# A minibinder against an Alteromonas/Salinimonas nucleotidyltransferase family protein

The starting design was a helical, 73-residue minibinder that lay with its third and fourth helices against the target, a nucleotidyltransferase family protein from the Alteromonas/Salinimonas group.

Starting design: MSKEELKKEFREVVKEAREKKIDDKDEVYEALLKVLKENGDYNEDWGYFIEALKRKSKNVERYIFPLDPYLDN

Target (possibly a single domain): MSVVLGVAILAAGKGRRFGGNKLLATLGSGQCLLDHTLTQCSPLSAVPVVVVSGAYHDALSQHPFSTEISLVHNTHWQQGMSGSIALAVKHMQRQHPEVTHLLITLGDLPLVTTTSLRSLWDVAKTEPATIIASFWEGKATAPAIFPKQYWPVLAQLSGDQGAGMLLREGMAQSPPACIPVPHGEASVDIDTQQNLAALSS

Predicted structure:
């Protein structure tokens, strides 16, 4: 059975510390942060990338994306990221049943590249039943690749169950259900206007 | 040592393991760990990675199988 990768960008948050819609803010390249993220991850996706919107859904629905995407609105975005993950999983299940693996990534990781993401996918292809997580400074986190067998668990995340706990527990199992892959590029995110300005220098 | 230089050293360990048909995962693991320690850039993240692959694999062939494509990116 061949493996087929789908990609979801979680873009539902308000960006409170940034003070506005950081994902449409312009980088030094002239490209917005979300377009940069999409450009880097779309070559890996066998199907249109899912963008999960929330706080800024109207702005994202008007945005002229350079490639075909599937925009999915999380109307309950204030309740946290778990709902966005569940929506991405359900969309892939309904629209693209051939997808076997889901890369969940964030819209605010400016140093993540197609090459750095391909390193995760290459490990996932050799261990197709195993969760592959970005790992830096002792943290297993997104971008992460989830085999389809874990999608029911992802769809049921709520309350104090985060994807982070699933990753940590998977690493602790024998044999591991999650392999941590060094991915320091993922340690840099945009959280404030100052973070964005530093990258433009 | 840069990430690319580290990958280059890891590639040599993997290449030797395959060419010499090493059948002991611990020998391969210790060789990879030695690269991390001797180059002054010991990064716990890489240690977790090579240990997780060792714990996942049943033999040397399965241990090094994921490393090849990862190290070539």
């Amino acid at each position: 059975m061949s493996v087929v990768l789908g990609v979801a960008i979680l873009a539902a948050g308000k960006g409170r510390r940034f003070g506005g819609n950081k994902l449409l803010a312009t980088l030094g390249s002239g490209q917005c942060l979300l377009d940069h993220t999409l450009t880097q991850c779309s070559p890996l996706s066998a199907v249109p990338v899912v963008v999960v919107s929330g706080a800024y859904h109207d702005a994202l629905s008007q945005h002229p994306f350079s490639t075909e995407i599937s925009l999915v609105h999380n109307t309950h975005w204030q309740q946290g990221m778990s709902g966005s993950i569940a929506l991405a999983v359900k969309h892939m299940q309904r629209q693209h049943p051939e997808v076997t693996h889901l890369l969940i990534t964030l819209g605010d990781l400016p140093l993540v590249t197609t090459t750095s993401l391909r390193s995760l996918w290459d490990v996932a292809k050799t261990e197709p039943a195993t969760i592959i997580a970005s790992f830096w400074e002792g943290k297993a986190t997104a971008p992460a690749i989830f085999p389809k067998q874990y999608w029911p668990v992802l769809a049921q995340l709520s309350g104090d169950q985060g994807a982070g706990m699933l990753l940590r527990e998977g690493m602790a199992q024998s044999p591991p259900a999650c392999i941590p892959v060094p991915h320091g590029e993922a340690s840099v995110d945009i959280d404030t206007q100052q973070n964005l300005a530093a990258l433009s220098s | 040592m840069s990430k690319e230089e580290l990958k280059k050293e890891f590639r040599e360990v993997v290449k030797e393991a395959r060419e010499k048909k090493i059948d002991d995962k611990d020998e391969v693991y210790e060789a990879l760990l030695k690269v991390l320690k001797e180059n002054g850039d010991y990064n716990e993240d890489w240690g977790y990675f090579i240990e997780a692959l060792k714990r996942k694999s049943k033999n040397v062939e399965r241990y090094i199988f994921p490393l090849d494509p990862y190290l070539d990116n």

On binder helix 3, Asp45, Trp46, Tyr48, Phe49, Ala52 and Leu53 covered a largely nonpolar strand surface formed by target Phe135, Trp136 and Ile179 through Pro182. Binder Arg55 and Lys56 hydrogen-bonded to nearby target loops. Helix 4 rested along the target helix from Ser119 to Thr126.

Each step applied swaps to the best binder so far, called the template. All structures and binding effects here were computed, not observed.

## Step 1: alanine 52 to methionine, arginine 62 to lysine

Binder Ala52 sat against target Pro180, while Arg62 grazed target Glu127. Swapping both was predicted to diminish binding sharply, and the template stayed. No reliable complex emerged. Methionine may have been too long for the site, though its effect was not isolated.

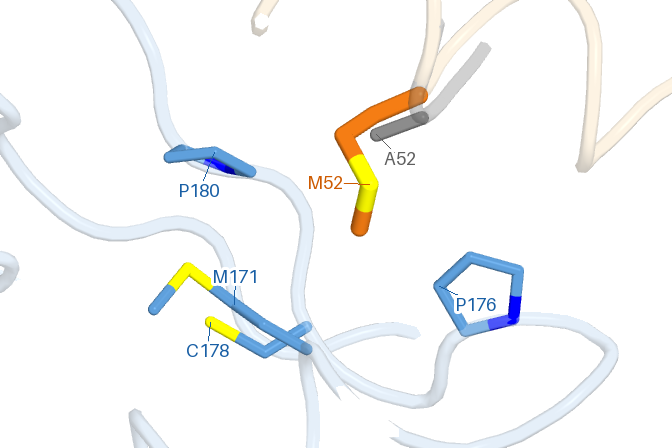
Alanine 52 to methionine, old side chain gray and new orange, with target Met171, Pro176, Cys178 and Pro180 in blue. Here and below, any dashes link polar atoms that lie close in one sampled model; the text follows the consensus of the predictions, so the two can differ.

## Step 2: aspartate 41 to lysine, phenylalanine 65 to lysine, proline 66 to isoleucine

Binder Phe65 and Pro66 both leaned on target Thr126; Asp41 had no lasting contact. Computed binding went up, and all three swaps entered the template.

Ile66 now lay against target Glu127, Lys65 only brushed Thr126, and Lys41 stayed off the interface. Binder Asn73 also reached target Arg118. Removing a proline may have let helix 4 settle better, but no single swap could be credited.

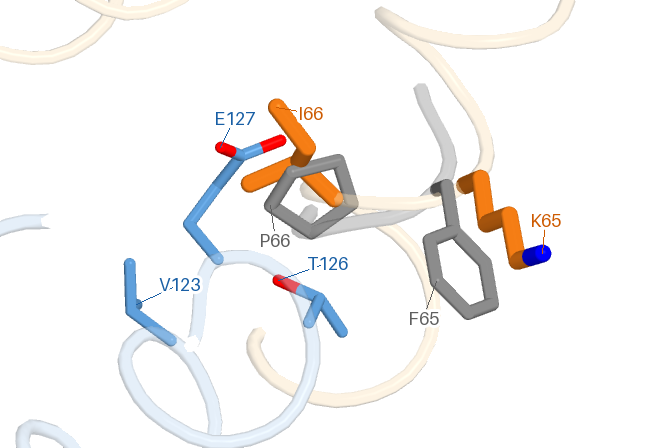
Proline 66 to isoleucine and phenylalanine 65 to lysine, with target Val123, Thr126 and Glu127.

## Step 3: lysine 3 to glutamate

On binder helix 1, Lys3 formed a salt bridge with target Glu185. Reversing its charge lowered computed binding, so lysine stayed. Glu3 put two negative groups close together, probably turning attraction into repulsion.

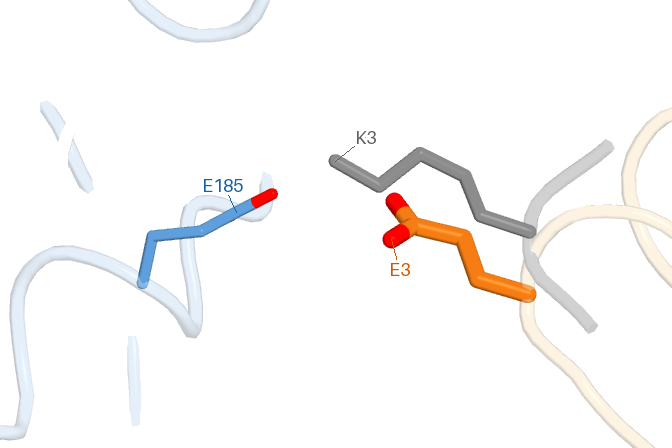
Lysine 3 to glutamate, with target Glu185.

## Step 4: lysine 65 to histidine, asparagine 73 to tyrosine

Binder Lys65 skimmed target Thr126, and the terminal Asn73 touched target Arg118 and hydrogen-bonded to Asp122. Computed binding fell steeply, and neither swap was kept.

His65 gained a hydrogen bond to target Thr126, as did binder Tyr63 to target Glu127. However, Tyr73 found no stable partner, and binder Ile66 left Glu127. Losing the small polar anchor at the chain's end may have outweighed the gains.

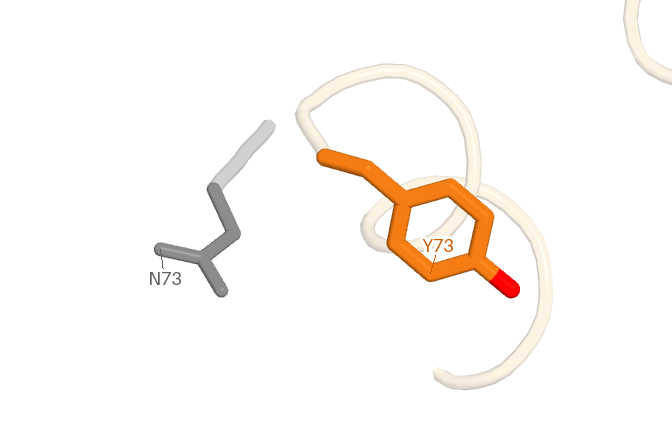
Asparagine 73 to tyrosine, with the old binder laid onto the new pose.

## Step 5: alanine 52 to glycine, leucine 53 to phenylalanine, lysine 56 to glutamate

Binder Ala52 and Leu53 met target Pro180 and Ile179, respectively. Lys56 lay against target Glu127 and hydrogen-bonded to Thr130 and the Pro176 backbone. Together the swaps were predicted to diminish binding greatly, and were dropped.

The binder could not be placed with confidence. Repulsion between Glu56 and target Glu127, a helix loosened by glycine and crowding by phenylalanine were all possible causes.

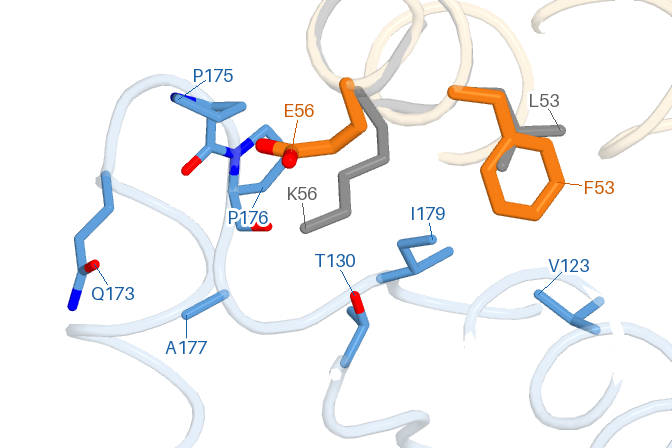
Lysine 56 to glutamate and leucine 53 to phenylalanine, laid onto the earlier pose, with target Thr130, Pro176 and Ile179.

## Step 6: lysine 56 to asparagine, isoleucine 66 to tyrosine

Binder Lys56 and Ile66 both touched target Glu127, with the lysine also bonding to Thr130 and Pro176. Computed binding went far down, leaving the template unchanged. The modelled placement was uncertain. Asparagine may have been too short to reach lysine's partners, or tyrosine too bulky.

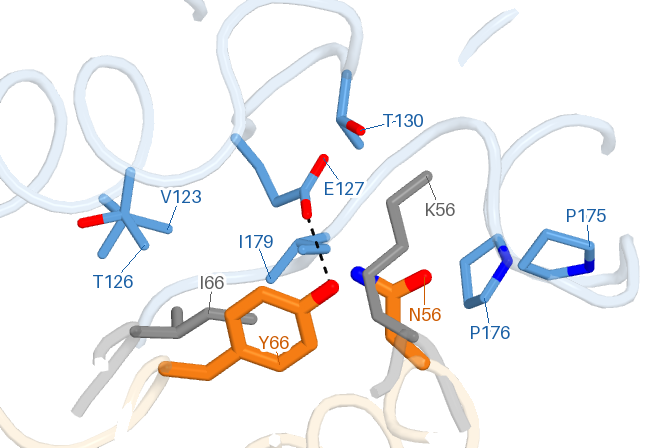
Lysine 56 to asparagine and isoleucine 66 to tyrosine, with target Thr126, Glu127, Thr130 and Pro176.

## Step 7: lysine 56 to arginine, arginine 62 to glutamate

Binder Lys56 held target Thr130 and Pro176. In this template, binder Arg62 formed a salt bridge with target Glu127 and a hydrogen bond to the Thr126 backbone. The pair of swaps was predicted to diminish binding and was set aside.

Arg56 preserved lysine's hydrogen bonds and added a salt bridge to target Glu127, whereas Glu62 disengaged. That made position 62 the likelier cause.

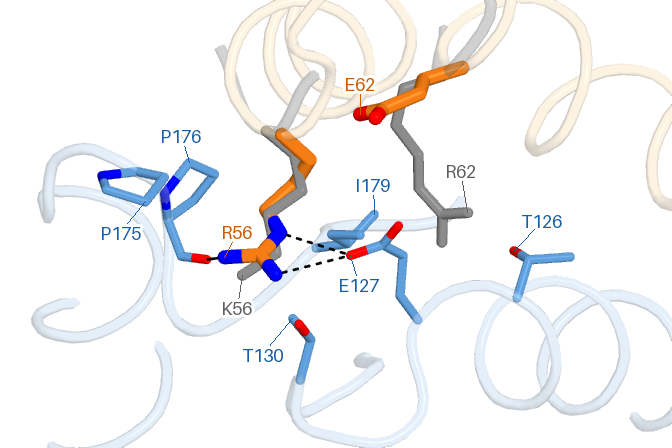
Lysine 56 to arginine and arginine 62 to glutamate, with target Thr126, Glu127, Thr130 and Pro176.

## Step 8: arginine 62 to serine, proline 69 to arginine

Binder Arg62 bonded to target Thr126 and Glu127, and Pro69 rested on that same threonine. Computed binding went down, so the template stood.

Ser62 made no lasting contact. Arg69 touched target Asp122 but brought its positive charge near Lys125. Either the lost bonds or the added repulsion could have been responsible.

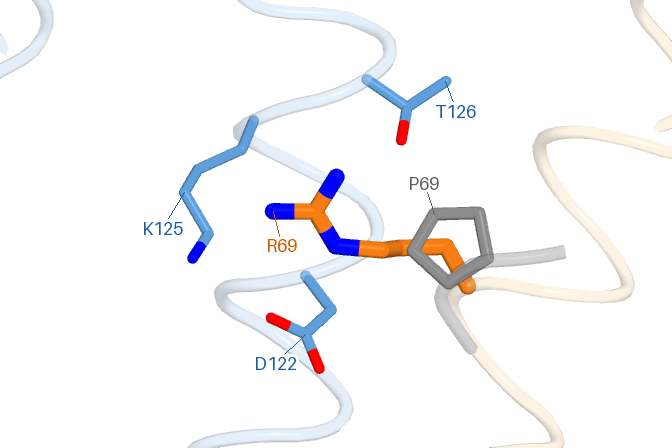
Proline 69 to arginine, with target Asp122, Lys125 and Thr126.

## Step 9: tryptophan 46 to tyrosine, tyrosine 48 to valine

Binder Trp46 covered target Pro182, and Tyr48 met target Phe135. These swaps were predicted to boost binding, and both joined the template. The smaller side chains kept the same partners, so the contacts did not explain the gain.

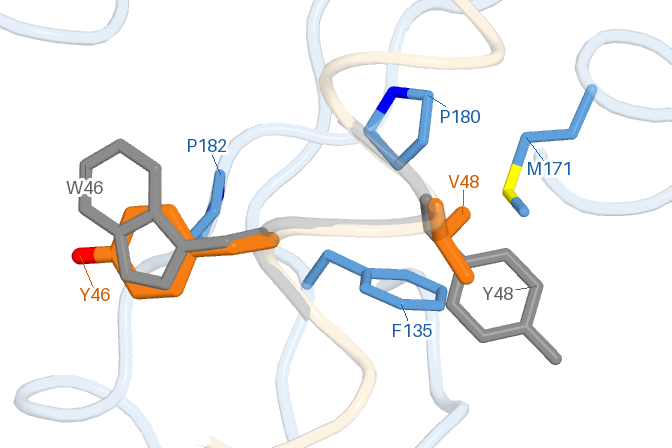
Tyrosine 48 to valine and tryptophan 46 to tyrosine, with target Phe135, Met171, Pro180 and Pro182.

## Step 10: aspartate 45 to glutamate, lysine 56 to methionine

Binder Asp45 nestled against target Phe135 and Trp136 and hydrogen-bonded to the backbone of Glu137 and Gly138. Binder Lys56 bonded to target Thr130 and Pro176. Computed binding declined, and both swaps were discarded.

Glu45 kept the bond to target Glu137 but not to Gly138. Met56 filled lysine's site without its hydrogen bonds. Lost polar contacts at either position may have mattered.

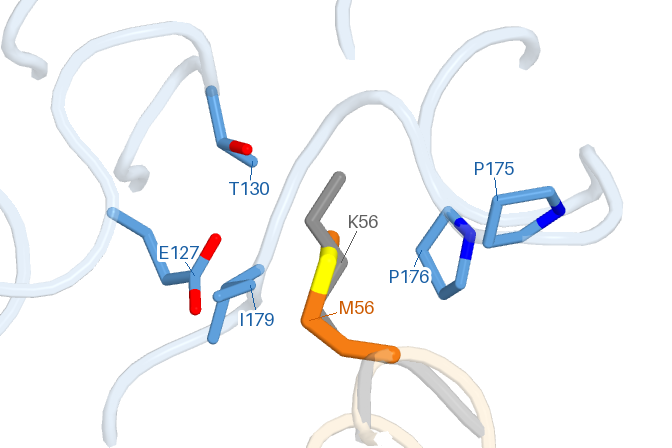
Lysine 56 to methionine, with target Glu127, Thr130, Pro176 and Ile179.

## Step 11: leucine 53 to valine, arginine 55 to lysine

Binder Leu53 pressed on target Ile179, while Arg55 touched target Pro176 and hydrogen-bonded to the backbone of Met171 and Gln173. Computed binding hardly moved, and the template remained.

Val53 only grazed target Ile179, and Lys55 kept just the proline contact. Arginine's backbone bonds therefore seemed dispensable, perhaps because water could replace them.

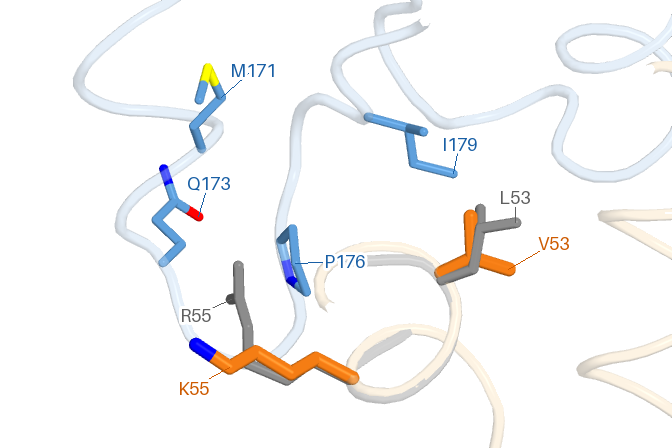
Arginine 55 to lysine and leucine 53 to valine, with target Met171, Gln173, Pro176 and Ile179.

## Step 12: aspartate 45 to tyrosine

Binder Asp45 held the target backbone at Glu137 and Gly138, beside Phe135 and Trp136. This single swap sent computed binding sharply down and was not retained. No dependable pose resulted. A bulky ring probably could neither fit there nor replace a carboxylate accepting backbone hydrogen bonds.

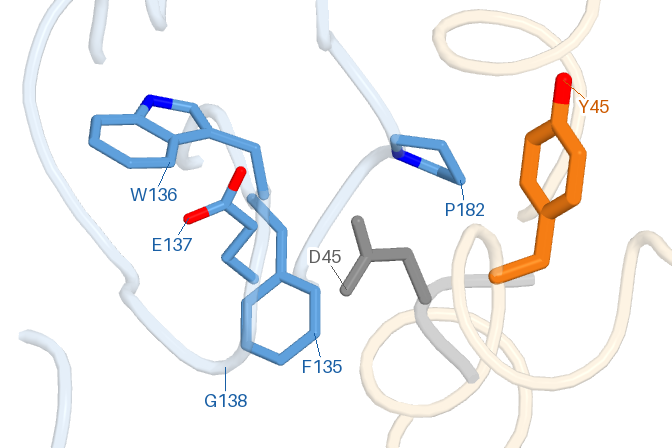
Aspartate 45 to tyrosine, laid onto the earlier pose, with target Phe135, Trp136, Glu137 and Gly138.

## Step 13: proline 69 to alanine

Binder Pro69 lay against target Asp122 and Thr126. Alanine was predicted to boost binding and became part of the template.

Ala69 touched target Asp122 and Val123. Binder Asn73 gained target Ser119, while binder Tyr70 lost Val123. Small, uncharged and well suited to helices, alanine may have seated this end better without the repulsion arginine risked.

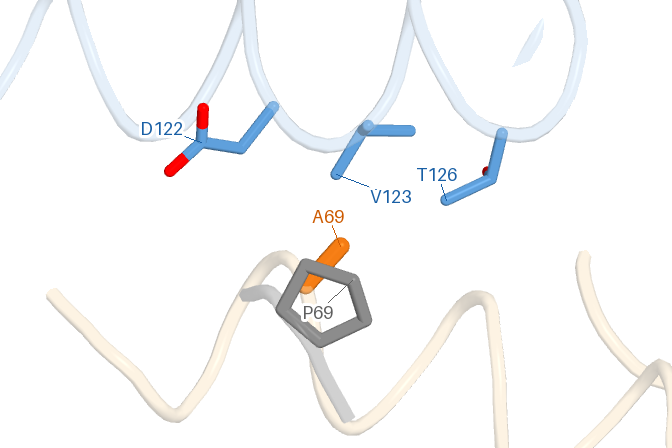
Proline 69 to alanine, with target Asp122, Val123 and Thr126.

## Step 14: phenylalanine 49 to threonine

Binder Phe49 spanned target Ile179, Val181 and Pro182. With threonine, computed binding went down, so phenylalanine stayed.

Thr49 hydrogen-bonded to the target's Pro180 backbone and touched Pro182, but lost Ile179 and Val181. Contacts along binder helix 4 shifted too. The new bond apparently did not compensate for the lost hydrophobic cover.

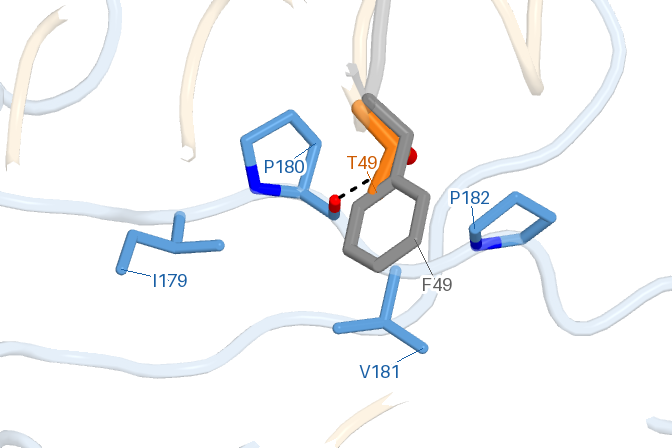
Phenylalanine 49 to threonine, with target Ile179 through Pro182.

## Step 15: leucine 53 to isoleucine

Binder Leu53 rested on target Ile179. Its isomer left computed binding about level and was not adopted. Ile53 met the same partner, suggesting that branching mattered little here.

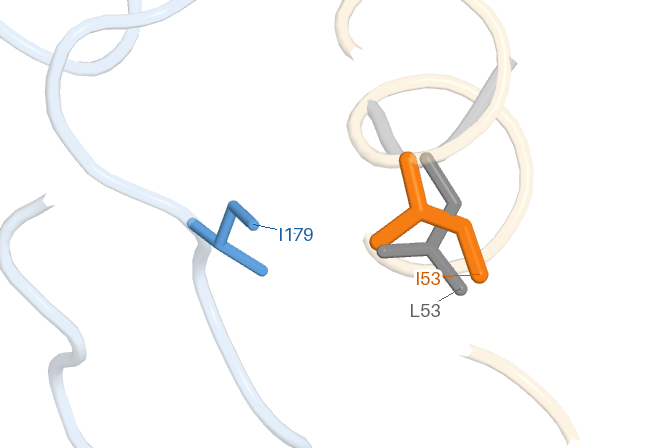
Leucine 53 to isoleucine, with target Ile179.

## Step 16: alanine 52 to valine

Binder Ala52 contacted target Pro180. Valine was predicted to leave binding essentially unchanged, and the template kept alanine. Val52 also reached target Pro176, so there seemed to be room for modest growth, though no clear benefit.

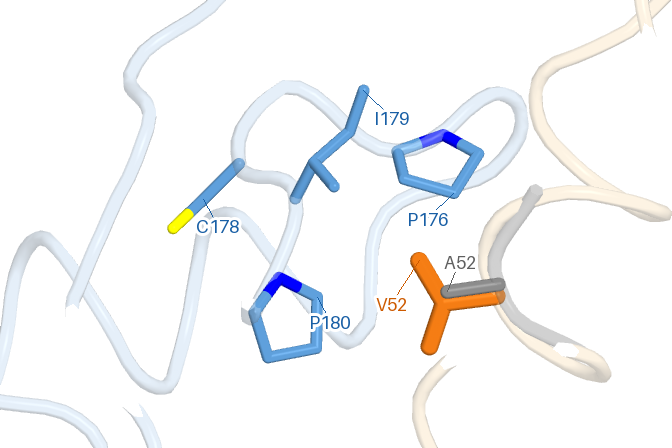
Alanine 52 to valine, with target Pro176, Cys178, Ile179 and Pro180.

## The resulting design

The best design was the template from step 13, carrying Lys41, Tyr46, Val48, Lys65, Ile66 and Ala69. Its computed binding was far above the starting design's, and its interface was predicted with confidence.

Sequence: MSKEELKKEFREVVKEAREKKIDDKDEVYEALLKVLKENGKYNEDYGVFIEALKRKSKNVERYIKILDAYLDN

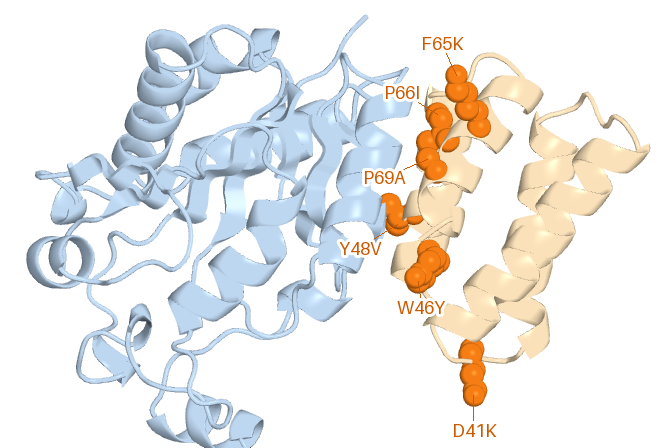
The whole final complex, target pale blue and binder pale orange, with side chains that differ from the start as orange spheres.

## What this target wants from a binder

The predictions favored a nonpolar center, with a large hydrophobic residue at binder position 49 over target Ile179, Val181 and Pro182. Around it, they preferred binder Tyr46 and Val48 as a pair, and accepted alanine or valine at 52 and leucine or isoleucine at 53.

At the edges, they favored aspartate at 45 against the target's Glu137 backbone, lysine at 3 opposite target Glu185, and alanine at 69. Combined swaps suggested, less firmly, long positive side chains at 56 and 62 near target Glu127, isoleucine at 66, and asparagine at 73 for target Asp122.

The predictions argued against placing like charges together, a bulky ring at 45 and a small polar residue at 49.